A nanobody against a Pseudomonas plasmid stabilization protein

The target was a plasmid stabilization system family protein from Pseudomonas, or possibly one domain of it.

Target sequence: MPQIELSEKADSDLEAIHEHYAGLMGHQRADEVVSTILESIEQLATFTGMGRPSQAPDVRELVLTRYPFLVSYVVRSQVVFIVRVLHERNERLNTPKIPDQFS

Starting nanobody sequence: EVQLLESGGGLVQPGGSLRLSCAASGFRFLGSFDSWVRQAPGKGPEWVSGIISYNGKTYYADSVKGRFTISRDNSKNTLYLQMNSLRAEDTAVYYCARERVFRSPDSKTYRGQGTLVTVSS

Predicted structure:
């Protein structure tokens, strides 16, 4: 079963998401949001193809349903590499500073 | 930098209880695997228990199942080990350890200085 690795940017994305929700709703709610993202990432070790293809070659996107985030990742023979954790482009959270929301 | 500090060790009689704490400071790992590891005099380290931060799933060595309970308080960034029904063979220095569940460029295992638990009459 492949290992999961987080890029530096994905790690920073998760920290920023946690800080954002902690400021809005408190640490318990922020923990719930990040925990949901991490559990979805964990599933990629078993189901590497559950995300959809992206516009970038070899990059796949897992779209989360409970929270408006997508996880971009690359599948290698023994590694699932998490590139980013991004807010969906629709601005539903109306939050500044979610990385790459406008890229 | 992550720093881990164990406390709560001491001398206790067989059948007694102790609660160990591990206070963490510095960087907070959002996806951590926290463990207790013990080392008895003259022996190698023995993994005791672990917990995953984001789903709370717990794991125990067979030697401690039913007697020890691991837990975390995320608001205090603190790991606990409740040790009940202590036996002489539980005598050891107990260390907490923290590592990322998922590897990253700065992945490493952090370990505290240890707290001594002595179980004797």
């Amino acid at each position: 079963m492949p290992q999961i690795e987080l890029s530096e940017k994905a790690d920073s994305d998760l920290e920023a998401i946690h800080e954002h929700y902690a400021g809005l709703m408190g640490h318990q709610r922020a923990d719930e949001v990040v925990s949901t993202i991490l559990e979805s990432i964990e599933q990629l070790a078993t189901f590497t193809g559950m995300g959809r293809p992206s516009q970038a070659p070899d990059v796949r996107e897992l779209v989360l349903t409970r929270y408006p985030f997508l996880v971009s990742y690359v599948v290698r023979s023994q590694v699932v590499f998490i590139v980013r954790v991004l807010h969906e482009r629709n601005e539903r959270l109306n939050t500044p500073k979610i990385p790459d929301q406008f890229s | 930098e992550v720093q881990l500090l164990e406390s709560g060790g001491g001398l206790v009689q067989p059948g007694g209880s102790l609660r160990l704490s591990c206070a963490a400071s510095g960087f907070r790992f959002l996806g951590s695997f926290d463990s207790w590891v013990r080392q008895a005099p003259g022996k190698g380290p023995e993994w005791v228990s672990g917990i995953i931060s984001y789903n709370g799933k717990t794991y125990y060595a067979d030697s401690v199942k039913g007697r020890f309970t691991i837990s975390r308080d995320n608001s205090k960034n603190t790991l606990y080990l409740q040790m009940n029904s202590l036996r002489a063979e539980d005598t050891a220095v107990y260390y907490c350890a923290r590592e990322r569940v998922f590897r990253s460029p700065d992945s490493k295992t952090y370990r505290g200085q240890g707290t001594l638990v002595t179980v004797s009459s």

The site combined a strand, Ile4 to Leu6, with neighbouring helices. It offered hydrophobic side chains, including Ile4, Leu38 and Ile41, bordered by acids such as Asp11, Glu15 and Glu42. The nanobody met it with all three binding loops, CDR1 to CDR3. Residues are numbered sequentially along each chain, without an antibody numbering scheme.

All structures and binding effects described here came from computer prediction, with no laboratory measurement. Each variant was made from and compared with the template, the best design up to that point.

1. Phenylalanine 27 to lysine in CDR1 was paired with tyrosine 54 to leucine in CDR2. Phe27 had rested against target Glu15, while Tyr54 had lain along Ser35, Leu38, Glu39 and Glu42, hydrogen bonding to the last. The variant ranked far worse than the starting design, and no reliable pose emerged. Losing two aromatic contacts was a plausible cause, although the cost of each swap could not be separated.

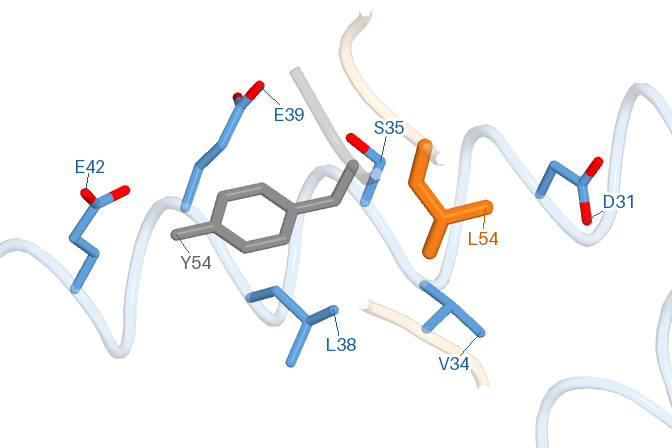
Tyrosine 54 to leucine, with the old side chain gray, the new one orange, and target residues including Ser35, Leu38 and Glu42 blue. In every panel, a dashed line is a polar contact in that particular model; only those that persist from model to model count as bonds in the text.

2. Glycine 31 to isoleucine changed a CDR1 residue that had only grazed target Leu38. This swap was predicted to destabilize the complex greatly. The nanobody could no longer be placed with confidence, perhaps because a bulky side chain branching next to the backbone did not suit the available space or the loop's shape.

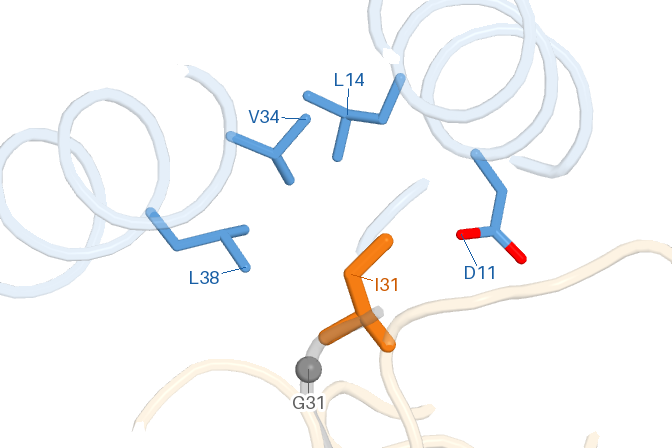
Glycine 31 to isoleucine, near target Asp11, Leu14, Val34 and Leu38.

3. Serine 53 to alanine removed a hydroxyl from a CDR2 residue with no consistent target contact. The variant ranked better and became the template. Ala53 also stayed clear of the target, but CDR1 contacts shifted: binder Arg28 met target His27, and binder Leu30 gained Asp31 while losing His18. Any benefit was presumably indirect, through the way the loops settled.

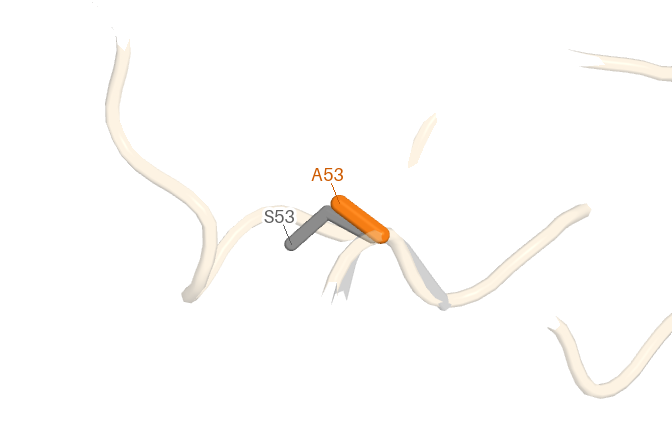
Serine 53 to alanine, with no target residue near enough to be drawn.

4. Tyrosine 54 to asparagine came with phenylalanine 102 to tyrosine in CDR3. Tyr54 had covered the target helix between Ser35 and Glu42, and Phe102 had nestled among Ile4, Leu38, Ile41 and Glu42. By the score, the result was far inferior. No dependable binding arrangement was found. Removing one ring and adding a hydroxyl to the other, in largely hydrophobic surroundings, could both have contributed.

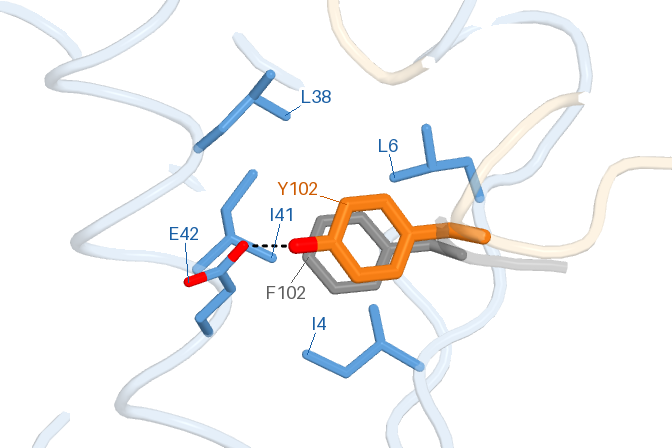
Phenylalanine 102 to tyrosine, among target Ile4, Leu6, Leu38, Ile41 and Glu42.

5. Lysine 57 to asparagine in CDR2 was combined with phenylalanine 102 to asparagine. Lys57 had lacked a regular partner, whereas Phe102 had occupied the hydrophobic patch between the target's strand and helix. The pair ranked far worse and yielded no trustworthy pose. Putting a small polar amide in place of the ring seemed the likelier cause, though neither swap was tested alone.

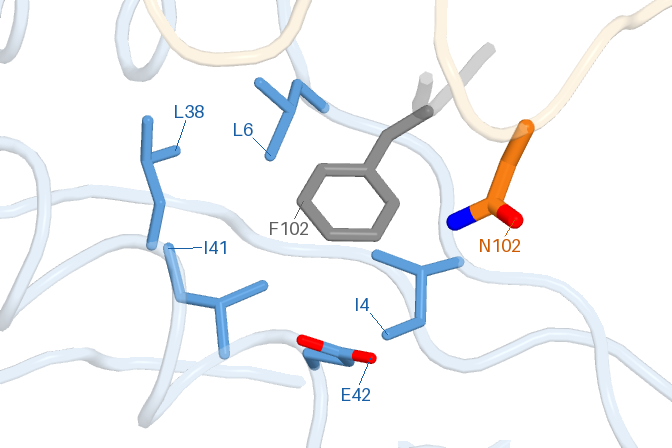
Phenylalanine 102 to asparagine, with the variant laid onto the template's pose beside target Ile4, Leu38 and Ile41.

6. Glycine 31 to asparagine accompanied lysine 108 to arginine in CDR3. Gly31 had brushed target Leu38, and Lys108 had made no lasting contact. Together the swaps were predicted to stabilize the complex, and both were carried forward. Asn31 now packed against Leu38, while Arg108 remained unengaged and binder Arg103 lost its backbone hydrogen bond to target Ile4. Asparagine, which branches farther from the backbone than isoleucine, may have fitted where isoleucine could not, but its contribution was not isolated.

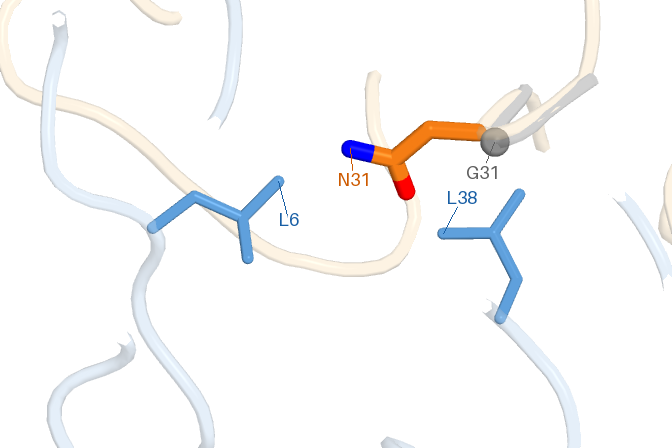
Glycine 31 to asparagine, beside target Leu6 and Leu38.

7. Leucine 30 to tyrosine enlarged a CDR1 residue that had touched target Asp31 and Val34. The variant was much inferior by the score. Tyr30 reached Leu14, His18, Val34 and Leu38 and hydrogen bonded to the backbone of Glu15. However, binder Asn31 lost target Leu38, and binder Phe102 lost Ile41, suggesting that the ring made room for itself at the expense of more useful packing.

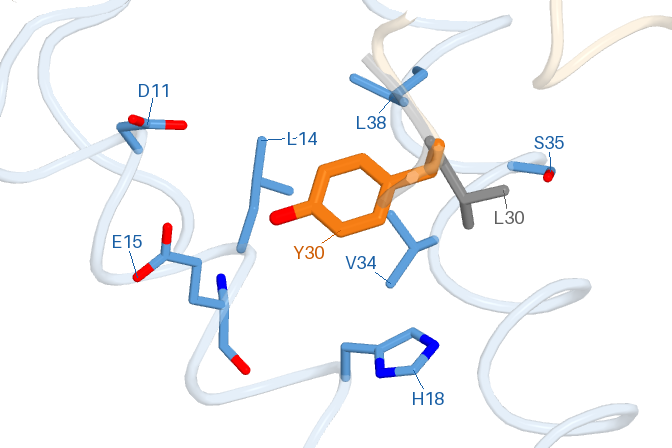
Leucine 30 to tyrosine, with target residues including Leu14, Glu15, His18, Val34 and Leu38.

8. Phenylalanine 102 to tryptophan and serine 104 to histidine were made together in CDR3. Phe102 had contacted target Ile4, Leu38, Ile41 and Glu42, and Ser104 had leaned on Leu6. A large destabilization of the complex was predicted. Trp102 kept the old partners and added Leu6, which His104 also touched. The contacts did not explain the loss, though the larger side chains may have crowded the site.

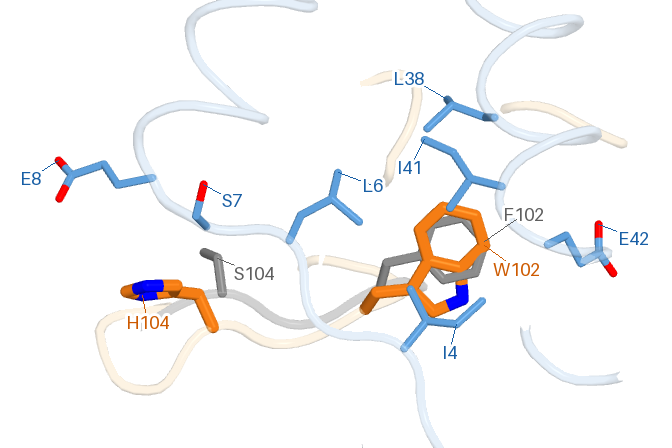
Phenylalanine 102 to tryptophan and serine 104 to histidine, near target Ile4, Leu6, Glu8 and Leu38.

9. Phenylalanine 102 to tyrosine was joined by arginine 103 to asparagine. Phe102 had sat in the hydrophobic patch, while the backbone of Arg103 had hydrogen bonded to that of target Leu6. This variant ranked far worse. Asn103 preserved the bond, which needs no particular side chain. Tyr102 touched Ile4, Leu6 and Glu42 but lost Leu38 and Ile41, so its hydroxyl may have displaced the ring from the helix.

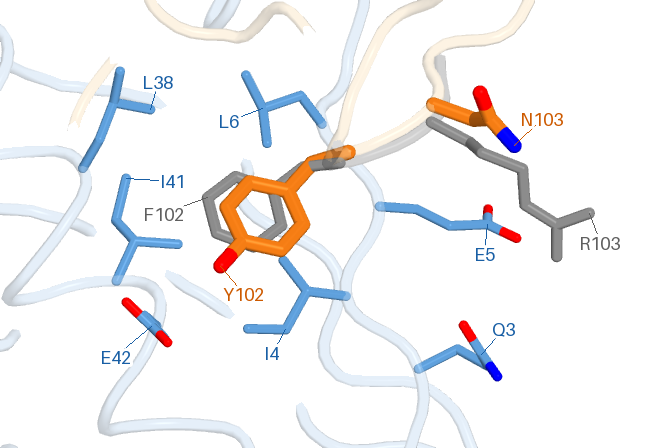
Phenylalanine 102 to tyrosine and arginine 103 to asparagine, with target Gln3 to Leu6, Leu38, Ile41 and Glu42.

10. Proline 105 to lysine altered a CDR3 residue in glancing contact with target Leu6 and Glu8. The ranking was essentially unchanged, and the template stayed. Lys105 only skimmed Glu8, apparently gaining little from the opposite charge without forming a salt bridge.

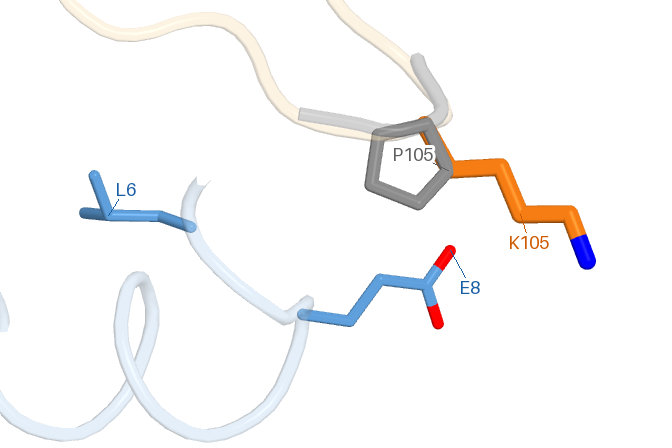
Proline 105 to lysine, near target Leu6 and Glu8.

11. Tyrosine 54 to isoleucine replaced a residue that had packed along target Ser35, Leu38, Glu39 and Glu42, with a backbone hydrogen bond to Ser35 and another hydrogen bond to Glu42. The swap was predicted to destabilize the complex severely, leaving no credible pose. Hydrophobicity alone seemed insufficient here, and tyrosine's reach, flat face or hydroxyl probably mattered.

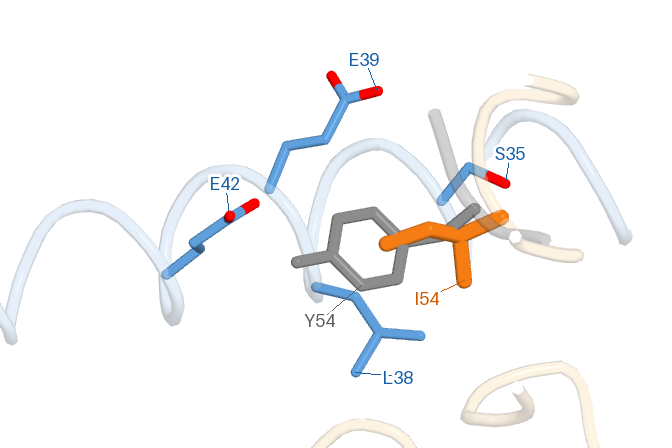
Tyrosine 54 to isoleucine, against target Ser35, Leu38, Glu39 and Glu42.

12. Arginine 28 to serine in CDR1 was coupled with alanine 53 to glycine in CDR2. Neither residue had held a persistent target contact in this template. The variant scored about level and was not adopted. Neither replacement engaged the target, consistent with small effects at positions outside the main interface.

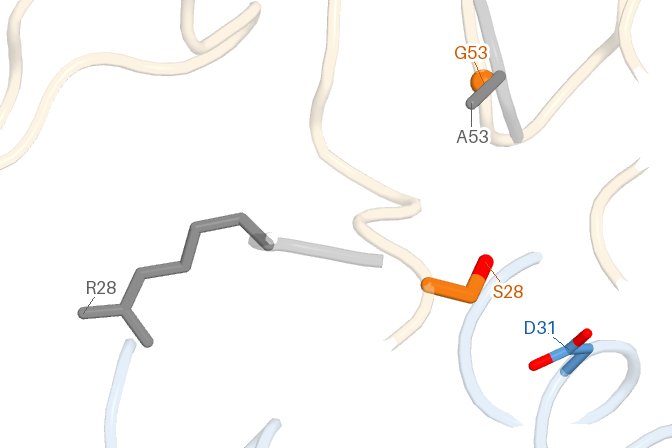
Arginine 28 to serine and alanine 53 to glycine, with the old binder laid onto the new pose and target Asp31 drawn.

13. Phenylalanine 102 to tryptophan was made alone, where the phenyl ring had met target Ile4, Leu38, Ile41 and Glu42. It ranked far worse than the template. Trp102 retained those neighbours and added Leu6, and binder Ser104 gained a hydrogen bond to target Asp11. These gains gave no explanation for the decline. The larger indole may simply have matched the shape of the patch poorly.

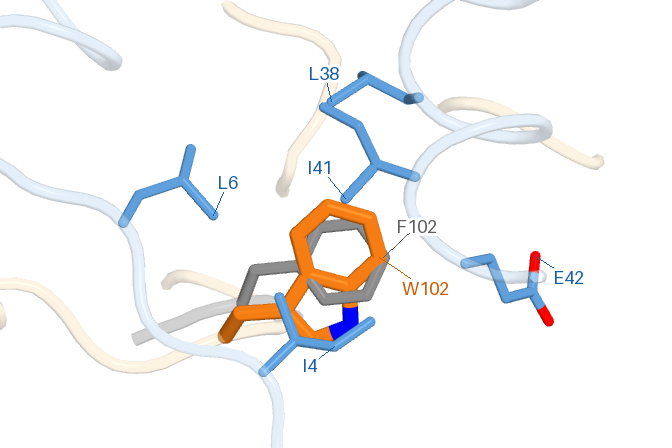
Phenylalanine 102 to tryptophan, among target Ile4, Leu6, Leu38, Ile41 and Glu42.

14. Asparagine 55 to tyrosine in CDR2 came with proline 105 to serine. Asn55 had lightly touched target Glu39 and Glu42, as Pro105 had Leu6 and Glu8. The combination proved far inferior by the score. Tyr55 scarcely reached Glu39, while Ser105 packed against Glu8 and hydrogen bonded to it. The cause was not evident from the contacts, although the earlier tolerance of lysine at 105 argued against a strict need for proline.

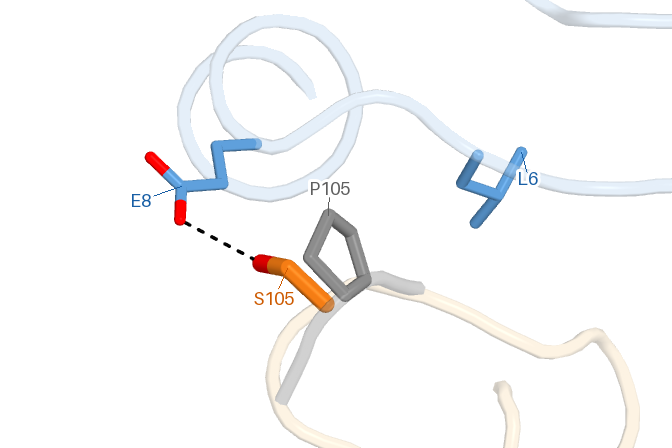
Proline 105 to serine, near target Leu6 and Glu8.

15. Aspartate 106 to serine and threonine 109 to aspartate both lay in CDR3. Asp106 had stood close to the like charge of target Glu8, and Thr109 had no steady partner. The variant was superior by the score and became the template. Ser106 hydrogen bonded to Glu8 and Asp11, including a backbone bond to Glu8, and binder Ser104 gained packing and a hydrogen bond with Asp11. Asp109 made no regular contact. Exchanging repulsion for hydrogen bonds was the likely benefit, although the swaps were not separated.

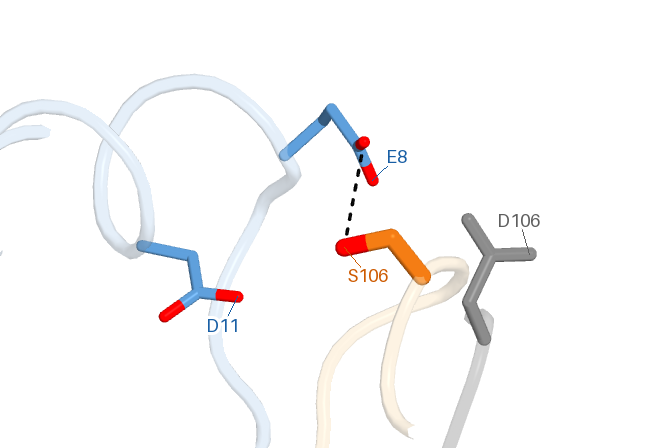
Aspartate 106 to serine, beside target Glu8 and Asp11.

16. Phenylalanine 102 to tyrosine was paired with serine 104 to asparagine. In this template Phe102 had touched target Ile4, Leu6, Leu38, Ile41 and Glu42, while Ser104 had contacted Leu6 and bonded to Asp11. The variant ranked worse. Tyr102 lost Ile41, Asn104 kept the Asp11 bond but packed against Glu8 instead, and binder Ser106 lost its backbone bond to Glu8. Both hydrophobic fit and the polar network may have suffered.

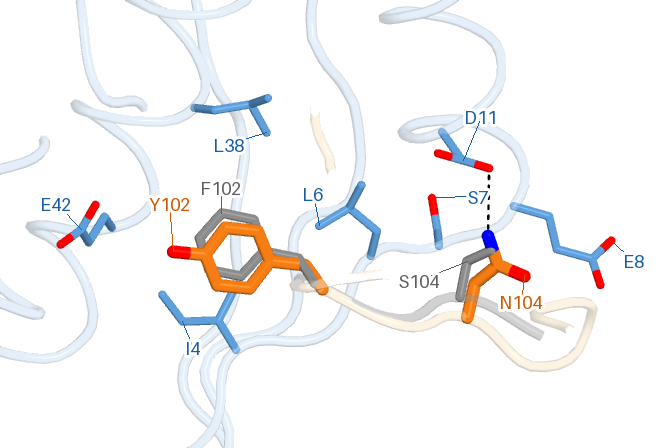
Phenylalanine 102 to tyrosine and serine 104 to asparagine, near target Ile4, Leu6, Glu8, Asp11 and Leu38.

17. Tyrosine 54 to arginine accompanied serine 106 to threonine. Tyr54 had spanned the target helix from Ser35 to Glu42, and Ser106 had bonded to Glu8 and Asp11. The swaps were predicted to destabilize the complex greatly. Arg54 kept much of the packing and formed a salt bridge with Glu42 but lost the Ser35 backbone bond, while Thr106 merely rested on Glu8. The new charge pair apparently could not offset the missing ring and hydrogen bonds.

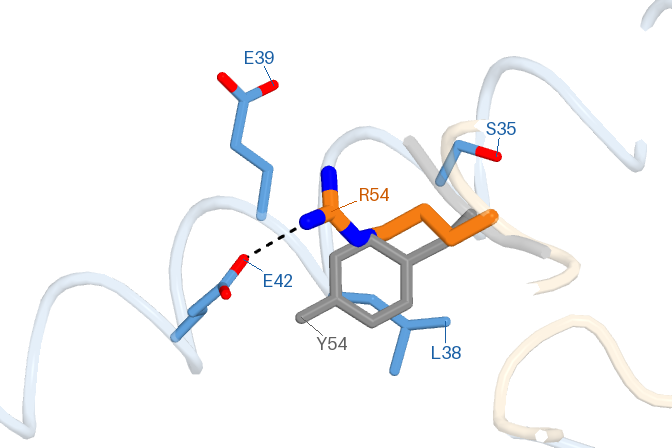
Tyrosine 54 to arginine, against target Ser35, Leu38, Glu39 and Glu42.

18. Arginine 28 to threonine was combined with arginine 108 to lysine. Here Arg28 had packed and hydrogen bonded with target His27 and formed a salt bridge with Asp31, while Arg108 had no consistent partner. Predicted stability hardly changed, and the template was retained. Thr28 only grazed Asp31, and Lys108 stayed unengaged. The contacts of Arg28, which had come and gone between templates, probably contributed little.

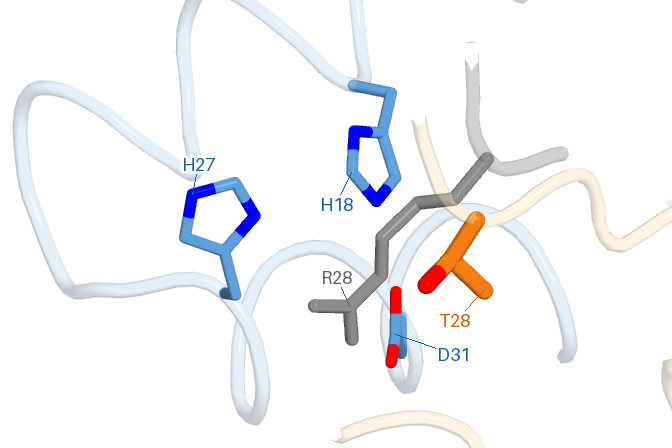
Arginine 28 to threonine, near target His18, His27 and Asp31.

The best design overall was variant 15, which carried Asn31, Ala53, Ser106, Arg108 and Asp109. It ranked far better than the starting nanobody, and its interface was predicted with confidence.

Final sequence: EVQLLESGGGLVQPGGSLRLSCAASGFRFLNSFDSWVRQAPGKGPEWVSGIIAYNGKTYYADSVKGRFTISRDNSKNTLYLQMNSLRAEDTAVYYCARERVFRSPSSRDYRGQGTLVTVSS

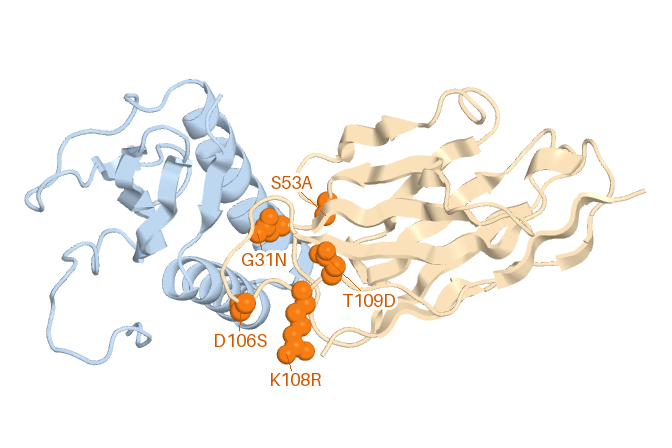
The whole final complex, with the target pale blue, the binder pale orange and the side chains that differ from the start as orange spheres.

The predictions favored a binder built around two aromatic residues. Phe102 covered target Ile4, Leu6, Leu38 and Ile41, and Tyr54 lay along the helix while hydrogen bonding to Glu42. Every variant that replaced either ranked lower, including the single swaps to tryptophan at 102 and isoleucine at 54. Beside target Glu8 and Asp11, the preference was for small hydrogen bond donors, Ser104 and Ser106, and against an acid at 106.

Around this core, the favored design kept the backbone bond from binder Arg103 to target Leu6, the salt bridge from Arg100 to target Asp11 and the packing of Phe27 on target Glu15, although none was tested in isolation. It had asparagine at 31 and leucine at 30, where isoleucine and tyrosine, respectively, were best avoided. Binder positions 28 and 108 appeared more permissive. Overall, the predictions favored side chains of closely matched size and polarity over larger ones that merely touched more of the target.